Biochemist: The target is a biotin/lipoyl-containing protein from Deinococcus, possibly just one domain of it: ATELKLPDVGDNIEQGTVVTALVKAGDSVTEGQPIIEIGTDKAVIEVPAEVTGTVEAVNGTVGDTVKVGGVIATLRGGTSTPAAPARG

The starting binder is a nanobody: EVQLVESGGGVVQPGGSLRLSCVASRISIRHDIMAWYRQTPGNQRDWLATIFSSGRAGYADSVKGRFTVSRDNAKNTVYLQMNSLRPEDTALYYCRDMIYGYWGQGTLVTVSS

The two are predicted to dock like this:
């Protein structure tokens, strides 16, 4: 599984609050797709999926606090196989 | 103080092409993740494309194959090349910094015959 973590969002911000979970466990996501919105004192940021795959878990619900560096979601997937027309 | 400024919007016919630019000030995009969104009247902000600092890009299904995001770190600029435009692509297009959360002011694209 690939862990998606809350990135550093500024010098004086150590955590954020989940504003919106844009996906839930079981959903398919595309690399680059925003999956969760985190509110800080200064902005609402959206954290994108780093791989194409399926959401395994979202760590937090609306209103929960997430620390910088903390895991906000886990994704199952990441295709390692080029598109093959039939079986490989 | 940080600014993202989009440009390149305009009126085009269906099937046409436009290239949008997003110039960043007061931050470097070199190690940043940048994205394009659009918003139509009636309020929905839709994610379109993300470009990672590595140059890898991801696209929403609605634009995959028609839009291409790219970056030029030397010019601190992100581009969105839009081909095969359709009337439903009419929207206000925004650039976003996904690490720090800044938005641009938007550039209007109208696709109309």
């Amino acid at each position: 599984a690939t862990e998606l973590k809350l990135p550093d969002v500024g010098d004086n911000i150590e955590q954020g609050t989940v504003v919106t979970a844009l996906v839930k466990a079981g959903d398919s996501v595309t690399e680059g797709q925003p999956i969760i919105e985190i509110g800080t004192d200064k902005a609402v940021i959206e954290v994108p999926a780093e791989v194409t795959g399926t959401v395994e878990a979202v760590n937090g619900t609306v209103g929960d606090t997430v620390k910088v560096g903390g895991v906000i979601a886990t994704l199952r997937g990441g295709t390692s196989t080029p598109a093959a027309p039939a079986r490989g | 103080e940080v600014q993202l400024v989009e440009s390149g919007g305009g009126v085009v016919q269906p099937g046409g092409s436009l290239r949008l630019s997003c110039v960043a000030s007061r931050i470097s995009i070199r190690h940043d993740i940048m994205a394009w969104y659009r918003q139509t009247p009636g309020n929905q902000r839709d994610w379109l494309a993300t470009i990672f600092s590595s140059g890898r890009a991801g696209y929403a299904d609605s634009v995959k194959g028609r839009f291409t995001v790219s970056r030029d770190n030397a010019k601190n600029t992100v581009y969105l090349q839009m081909n095969s435009l359709r009337p439903e692509d009419t929207a206000l297009y925004y650039c976003r910094d996904m690490i720090y959360g800044y938005w641009g002011q938007g550039t209007l694209v109208t696709v109309s015959s």

How does it sit?

Structural biologist: Every structure and binding outcome here is a computed prediction, not a measurement. Numbering runs sequentially along each chain, with no antibody scheme. The binder covers the target's V44–P48 strand and nearby loops. Its W47 and T50 hydrogen-bond to the backbone of target G32, with F52 alongside, and its R56 forms a salt bridge with target E31. Binder Y37 and R96 engage target E46. Binder I33, M98, I99 and Y100 supply nonpolar contacts.

Biochemist: The first trial is F52Y, in the binder's CDR2. Which binds more strongly, the variant or the starting design?

Structural biologist: The starting design, by prediction, so it remains the current lead. Its F52 lies against target E31, G32 and E50, whereas the variant has no reliable placement. Tyrosine adds only a hydroxyl, which may lack room or a hydrogen-bond partner.

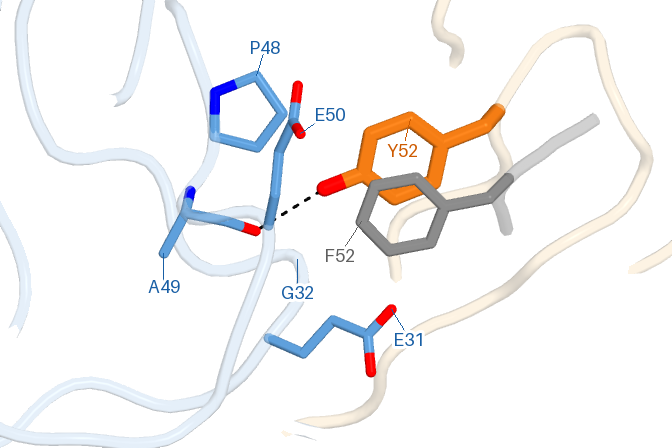
F52Y near target E31, G32 and E50, with the old side chain gray, the new one orange and target residues blue. Here and below, any dashes link polar atoms that lie close in one sampled model; the text goes by what most predictions agree on, which may be fewer bonds.

Biochemist: Does a variant with R56Y in CDR2, plus R96D and G101Q in CDR3, bind less well than the current lead?

Structural biologist: Yes, far less well in the prediction, with no dependable pose. The mutations remove the salt bridges to target E31 and E46, and enlarge a glycine that skims target A43–I45. Aspartate could also repel E46, but no single mutation can be blamed.

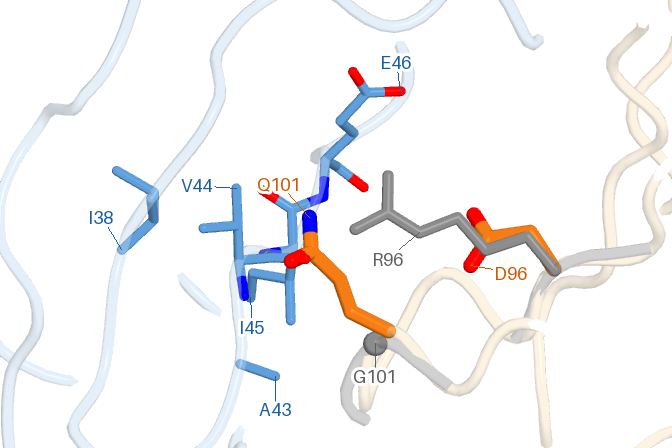
G101Q and R96D near target A43–E46, with the variant laid onto the earlier design's pose.

Biochemist: With T50H, in CDR2, does the binder become less sticky?

Structural biologist: Yes, it is predicted to be much less sticky, and its position becomes uncertain. Binder T50 nestles against target G32 and hydrogen-bonds to its backbone. A histidine ring is probably too bulky for such a close approach.

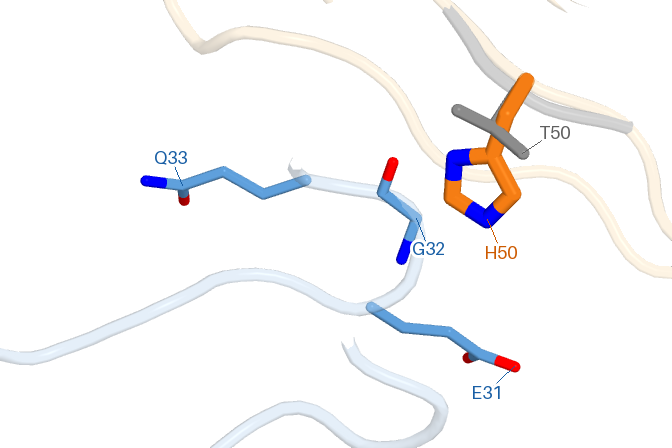
T50H near target E31, G32 and Q33, with the variant overlaid on the earlier pose.

Biochemist: Is it a worse binder after R56K, G58L and Y100R together?

Structural biologist: Yes, far worse as modelled, with no settled pose. Lysine keeps the charge facing target E31 but changes its geometry. Leucine adds bulk where binder G58 grazes that same glutamate, and arginine puts a charge where binder Y100 rests on nonpolar target V9. Any of these could contribute.

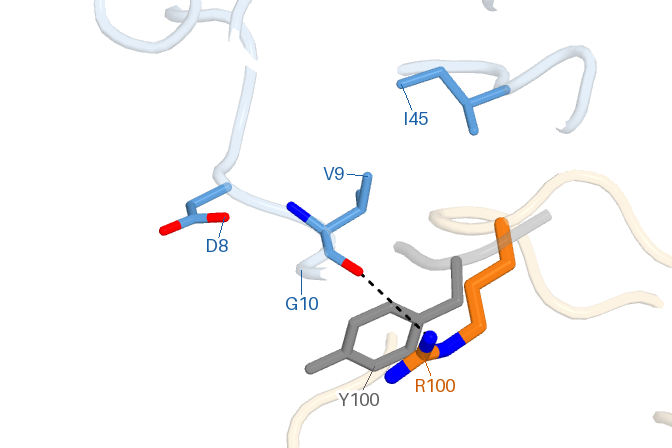
Y100R near target D8, V9, G10 and I45.

Biochemist: Is Y59H, in CDR2, favourable for binding?

Structural biologist: It is predicted to be neutral, so the current lead stays. Tyrosine and histidine both only brush target T30 and E31, which suggests little depends on this side chain.

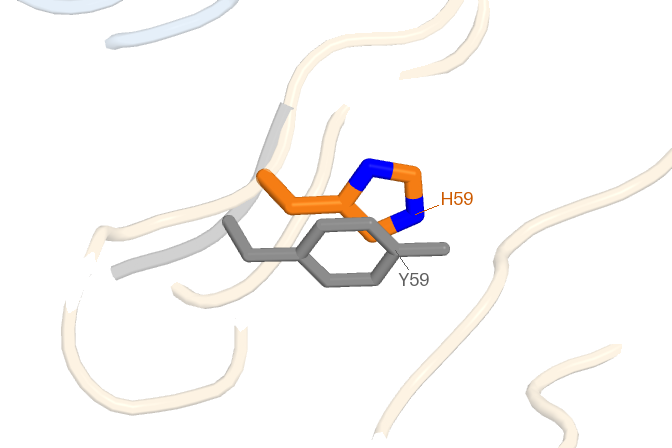
Y59H, with no target residue close enough to be drawn.

Biochemist: Rank the CDR3 combination M98F, I99L and G101R against the current lead.

Structural biologist: The current lead is predicted to bind far more strongly, and the variant cannot be placed reliably. Binder M98 fits against target P34, E46 and P48, where a rigid ring may suit less than a flexible chain. Position 99, against target P7, changes its branching, while 101 gains bulk and charge beside the strand. Their effects cannot be separated here.

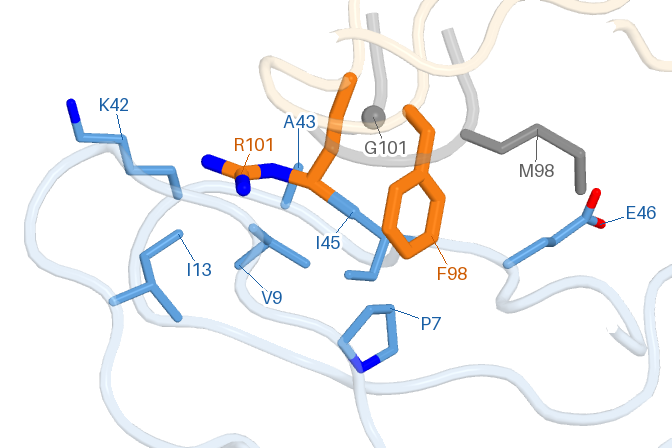
M98F and G101R near target P7, V9, A43, I45 and E46.

Biochemist: Does the Y59N variant bind less well?

Structural biologist: No, it is expected to bind about as well, though it is not kept. Asparagine retains a faint contact with target T30 and loses the one with E31. The binder apparently needs no ring here.

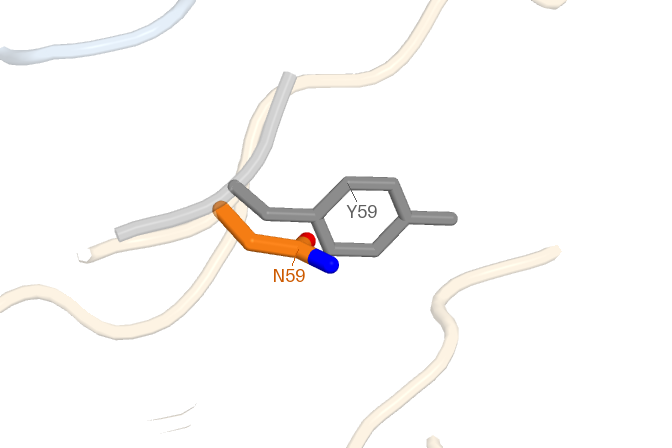
Y59N, with no target residue near enough to show.

Biochemist: Does F52L make the binder less sticky?

Structural biologist: Yes, much less by prediction, leaving no trustworthy pose. Leucine is still hydrophobic but lacks the flat face that binder F52 presents to target E31 and G32. With tyrosine also losing, I infer that both the ring's shape and its nonpolar tip matter.

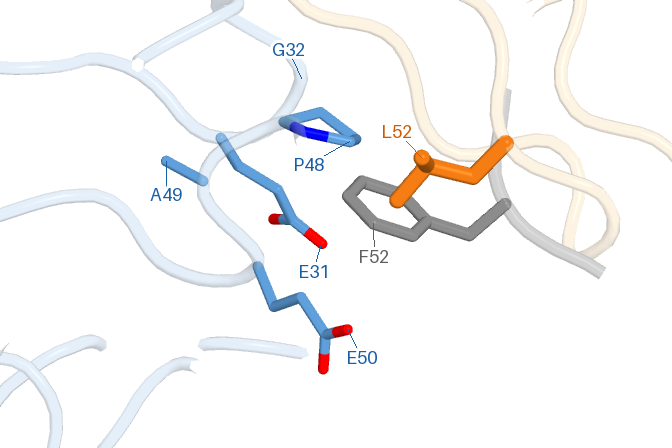
F52L near target E31, G32, P48 and E50.

Biochemist: Is the binder worse after G58T alone?

Structural biologist: Yes, the model makes it far worse and finds no convincing placement. Binder G58 hardly contacts target E31, but glycine may be valuable for the space it leaves. Threonine could crowd the target's loop or strain the binder's backbone.

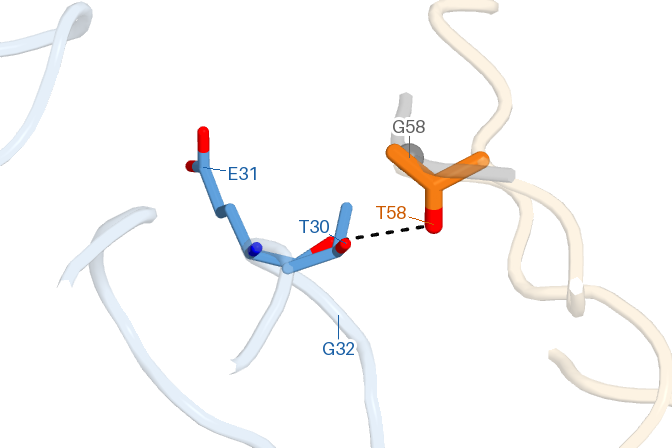
G58T near target T30, E31 and G32.

Biochemist: Is T50N a favourable change?

Structural biologist: No, it is predicted to be strongly unfavourable, and the pose is unresolved. Asparagine can donate hydrogen bonds, but like histidine it reaches further than threonine. The backbone of target G32 seems to need a short partner.

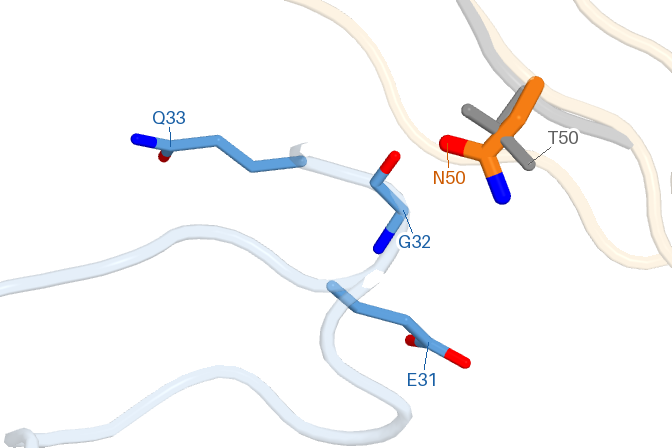
T50N near target E31, G32 and Q33, with the variant superposed on the earlier pose.

Biochemist: Which binds more strongly, the current lead or a variant with I33L in CDR1, G58S and Y59S?

Structural biologist: The current lead, by a wide predicted margin; the variant has no clear pose. Leucine reshapes the side chain resting on target P48, and both serines sit by the target's T30–G32 loop. The earlier single mutations make binder position 58 a likelier suspect than 59, but I33L could matter too.

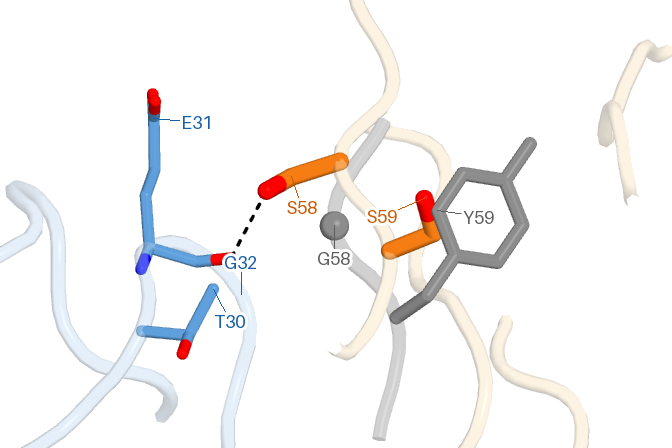
G58S and Y59S near target T30, E31 and G32.

Biochemist: Does a variant with S28T in CDR1, R96F and I99L bind less well?

Structural biologist: No, it is predicted to bind better, and becomes the current lead with all three mutations. Binder position 28 has no steady target contact before or after, and L99 meets target P7 as isoleucine did. F96 lies against target E46 but gives up arginine's salt bridge there and its hydrogen bond to the backbone of target V44. Those bonds are evidently dispensable in this combination, though the contacts do not explain the gain.

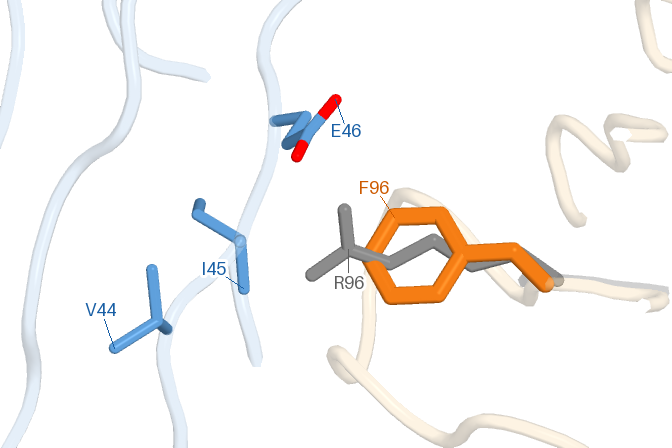
R96F near target V44, I45 and E46.

Biochemist: With F96N on that design, does the binder become less sticky?

Structural biologist: No, it is predicted to become stickier, so this is now the current lead. Asparagine only grazes target E46, while binder L99 gains contact with target V47. Perhaps a smaller, polar residue lets CDR3 settle against the strand and avoids pressing a nonpolar ring onto a charged group.

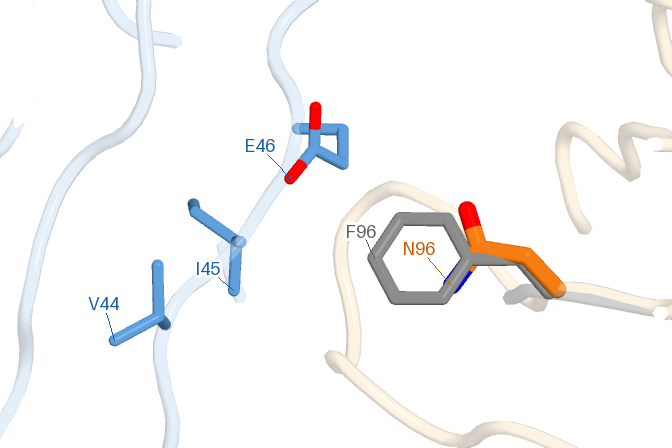
F96N near target V44, I45 and E46.

Biochemist: Is the binder worse after F52G, G58H and N96R?

Structural biologist: Yes, far worse by prediction, without a credible pose. This strips the ring from target E31 and G32, adds bulk at binder position 58 and restores a long side chain by target E46. Positions 52 and 58 are each sensitive alone, so this says little about the arginine.

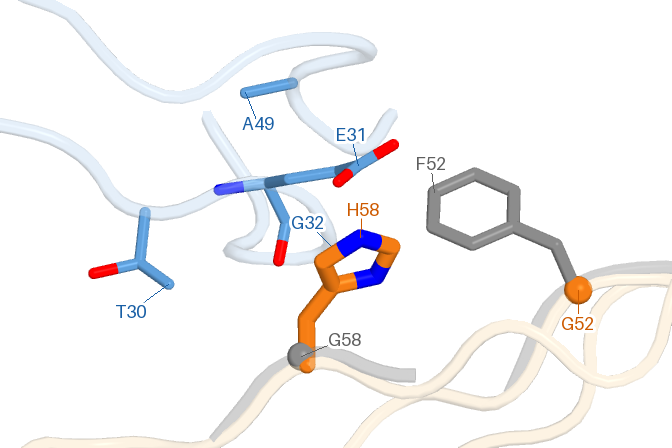
F52G and G58H near target T30–G32 and A49, with the variant laid over the earlier pose.

Biochemist: Is G58I favourable?

Structural biologist: No, the prediction is strongly unfavourable, with no reliable placement. Nonpolar isoleucine loses just as polar threonine does, which points to space or backbone shape beside target E31, more than polarity.

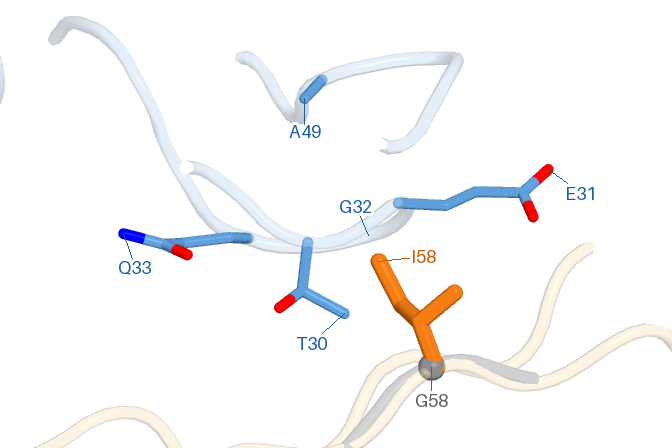
G58I near target T30–Q33 and A49, with the variant overlaid on the earlier pose.

Biochemist: Rank the reversion L99I against the current lead.

Structural biologist: The current lead is predicted to bind more strongly. Its L99 sits against target P7 and V47, whereas isoleucine only skims target D8, V9 and I45. Binder M98 also loses the backbone-to-backbone hydrogen bond it makes with target E46 in the current lead. Branching next to the backbone may hold CDR3 off the strand. This isolates a benefit of leucine, at least in this background.

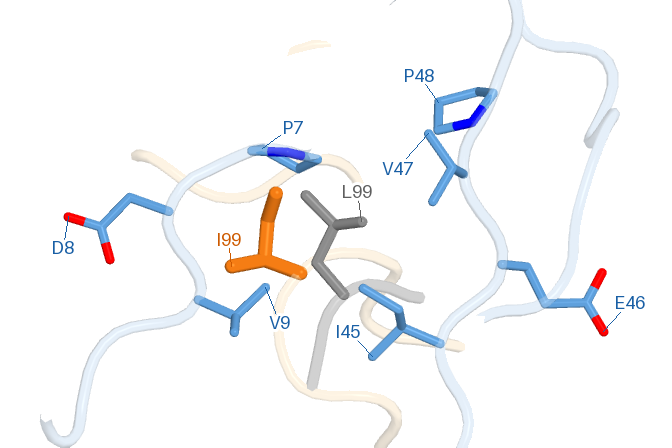
L99I near target P7–V9 and I45–P48.

Biochemist: Does a variant with G58Q, Y59I and M98D bind less well?

Structural biologist: Yes, far less well as computed, and its pose is undetermined. Aspartate replaces methionine's contacts with target P34 and P48 with a negative charge close to target E46. Binder position 59, marginal beside target T30, changes too, and losing binder G58 might suffice alone, so the cause is unclear.

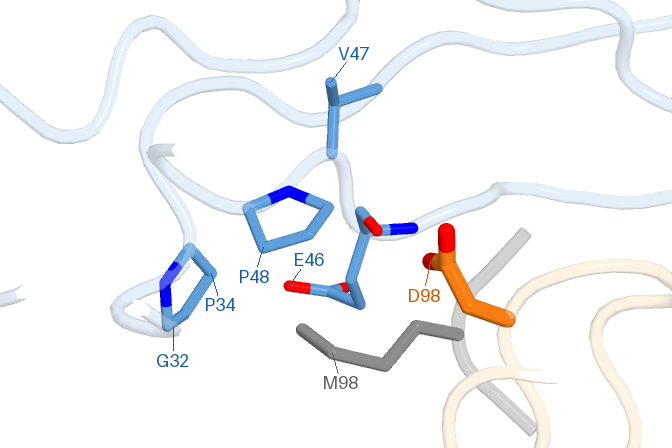
M98D near target P34, E46 and P48, with the variant superposed on the earlier pose.

Biochemist: Which design is best overall?

Structural biologist: The one carrying S28T, R96N and I99L, predicted to bind far better than the start, with a confidently modelled interface: EVQLVESGGGVVQPGGSLRLSCVASRITIRHDIMAWYRQTPGNQRDWLATIFSSGRAGYADSVKGRFTVSRDNAKNTVYLQMNSLRPEDTALYYCNDMLYGYWGQGTLVTVSS

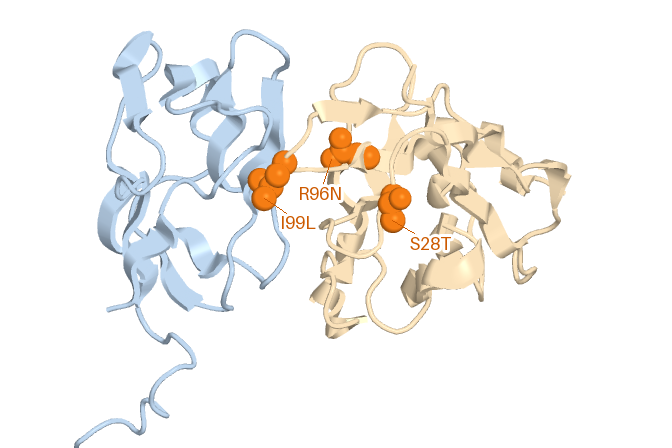
The final complex, with the target pale blue, the binder pale orange and side chains that differ from the start as orange spheres.

Biochemist: What does this target want from a binder?

Structural biologist: At the target's T30–P34 loop, the predictions favor a close fit: the binder's short T50 bonding to the G32 backbone, the flat F52 ring, and glycine at 58. Binder W47 also bonds to G32 and R56 pairs with E31, though neither is tested alone.

Along the target's strand, they favor binder L99 against P7 and V47, and small, polar asparagine over phenylalanine at 96, with no salt bridge needed there. The best design also keeps M98 against P34 and P48 with its backbone bonded to E46, I33 on P48, and Y37 and W103 at E46.

Binder position 59 tolerates histidine or asparagine without gain. The predictions argue against longer side chains at 50, tyrosine or leucine at 52, replacing the glycine at 58, and isoleucine at 99.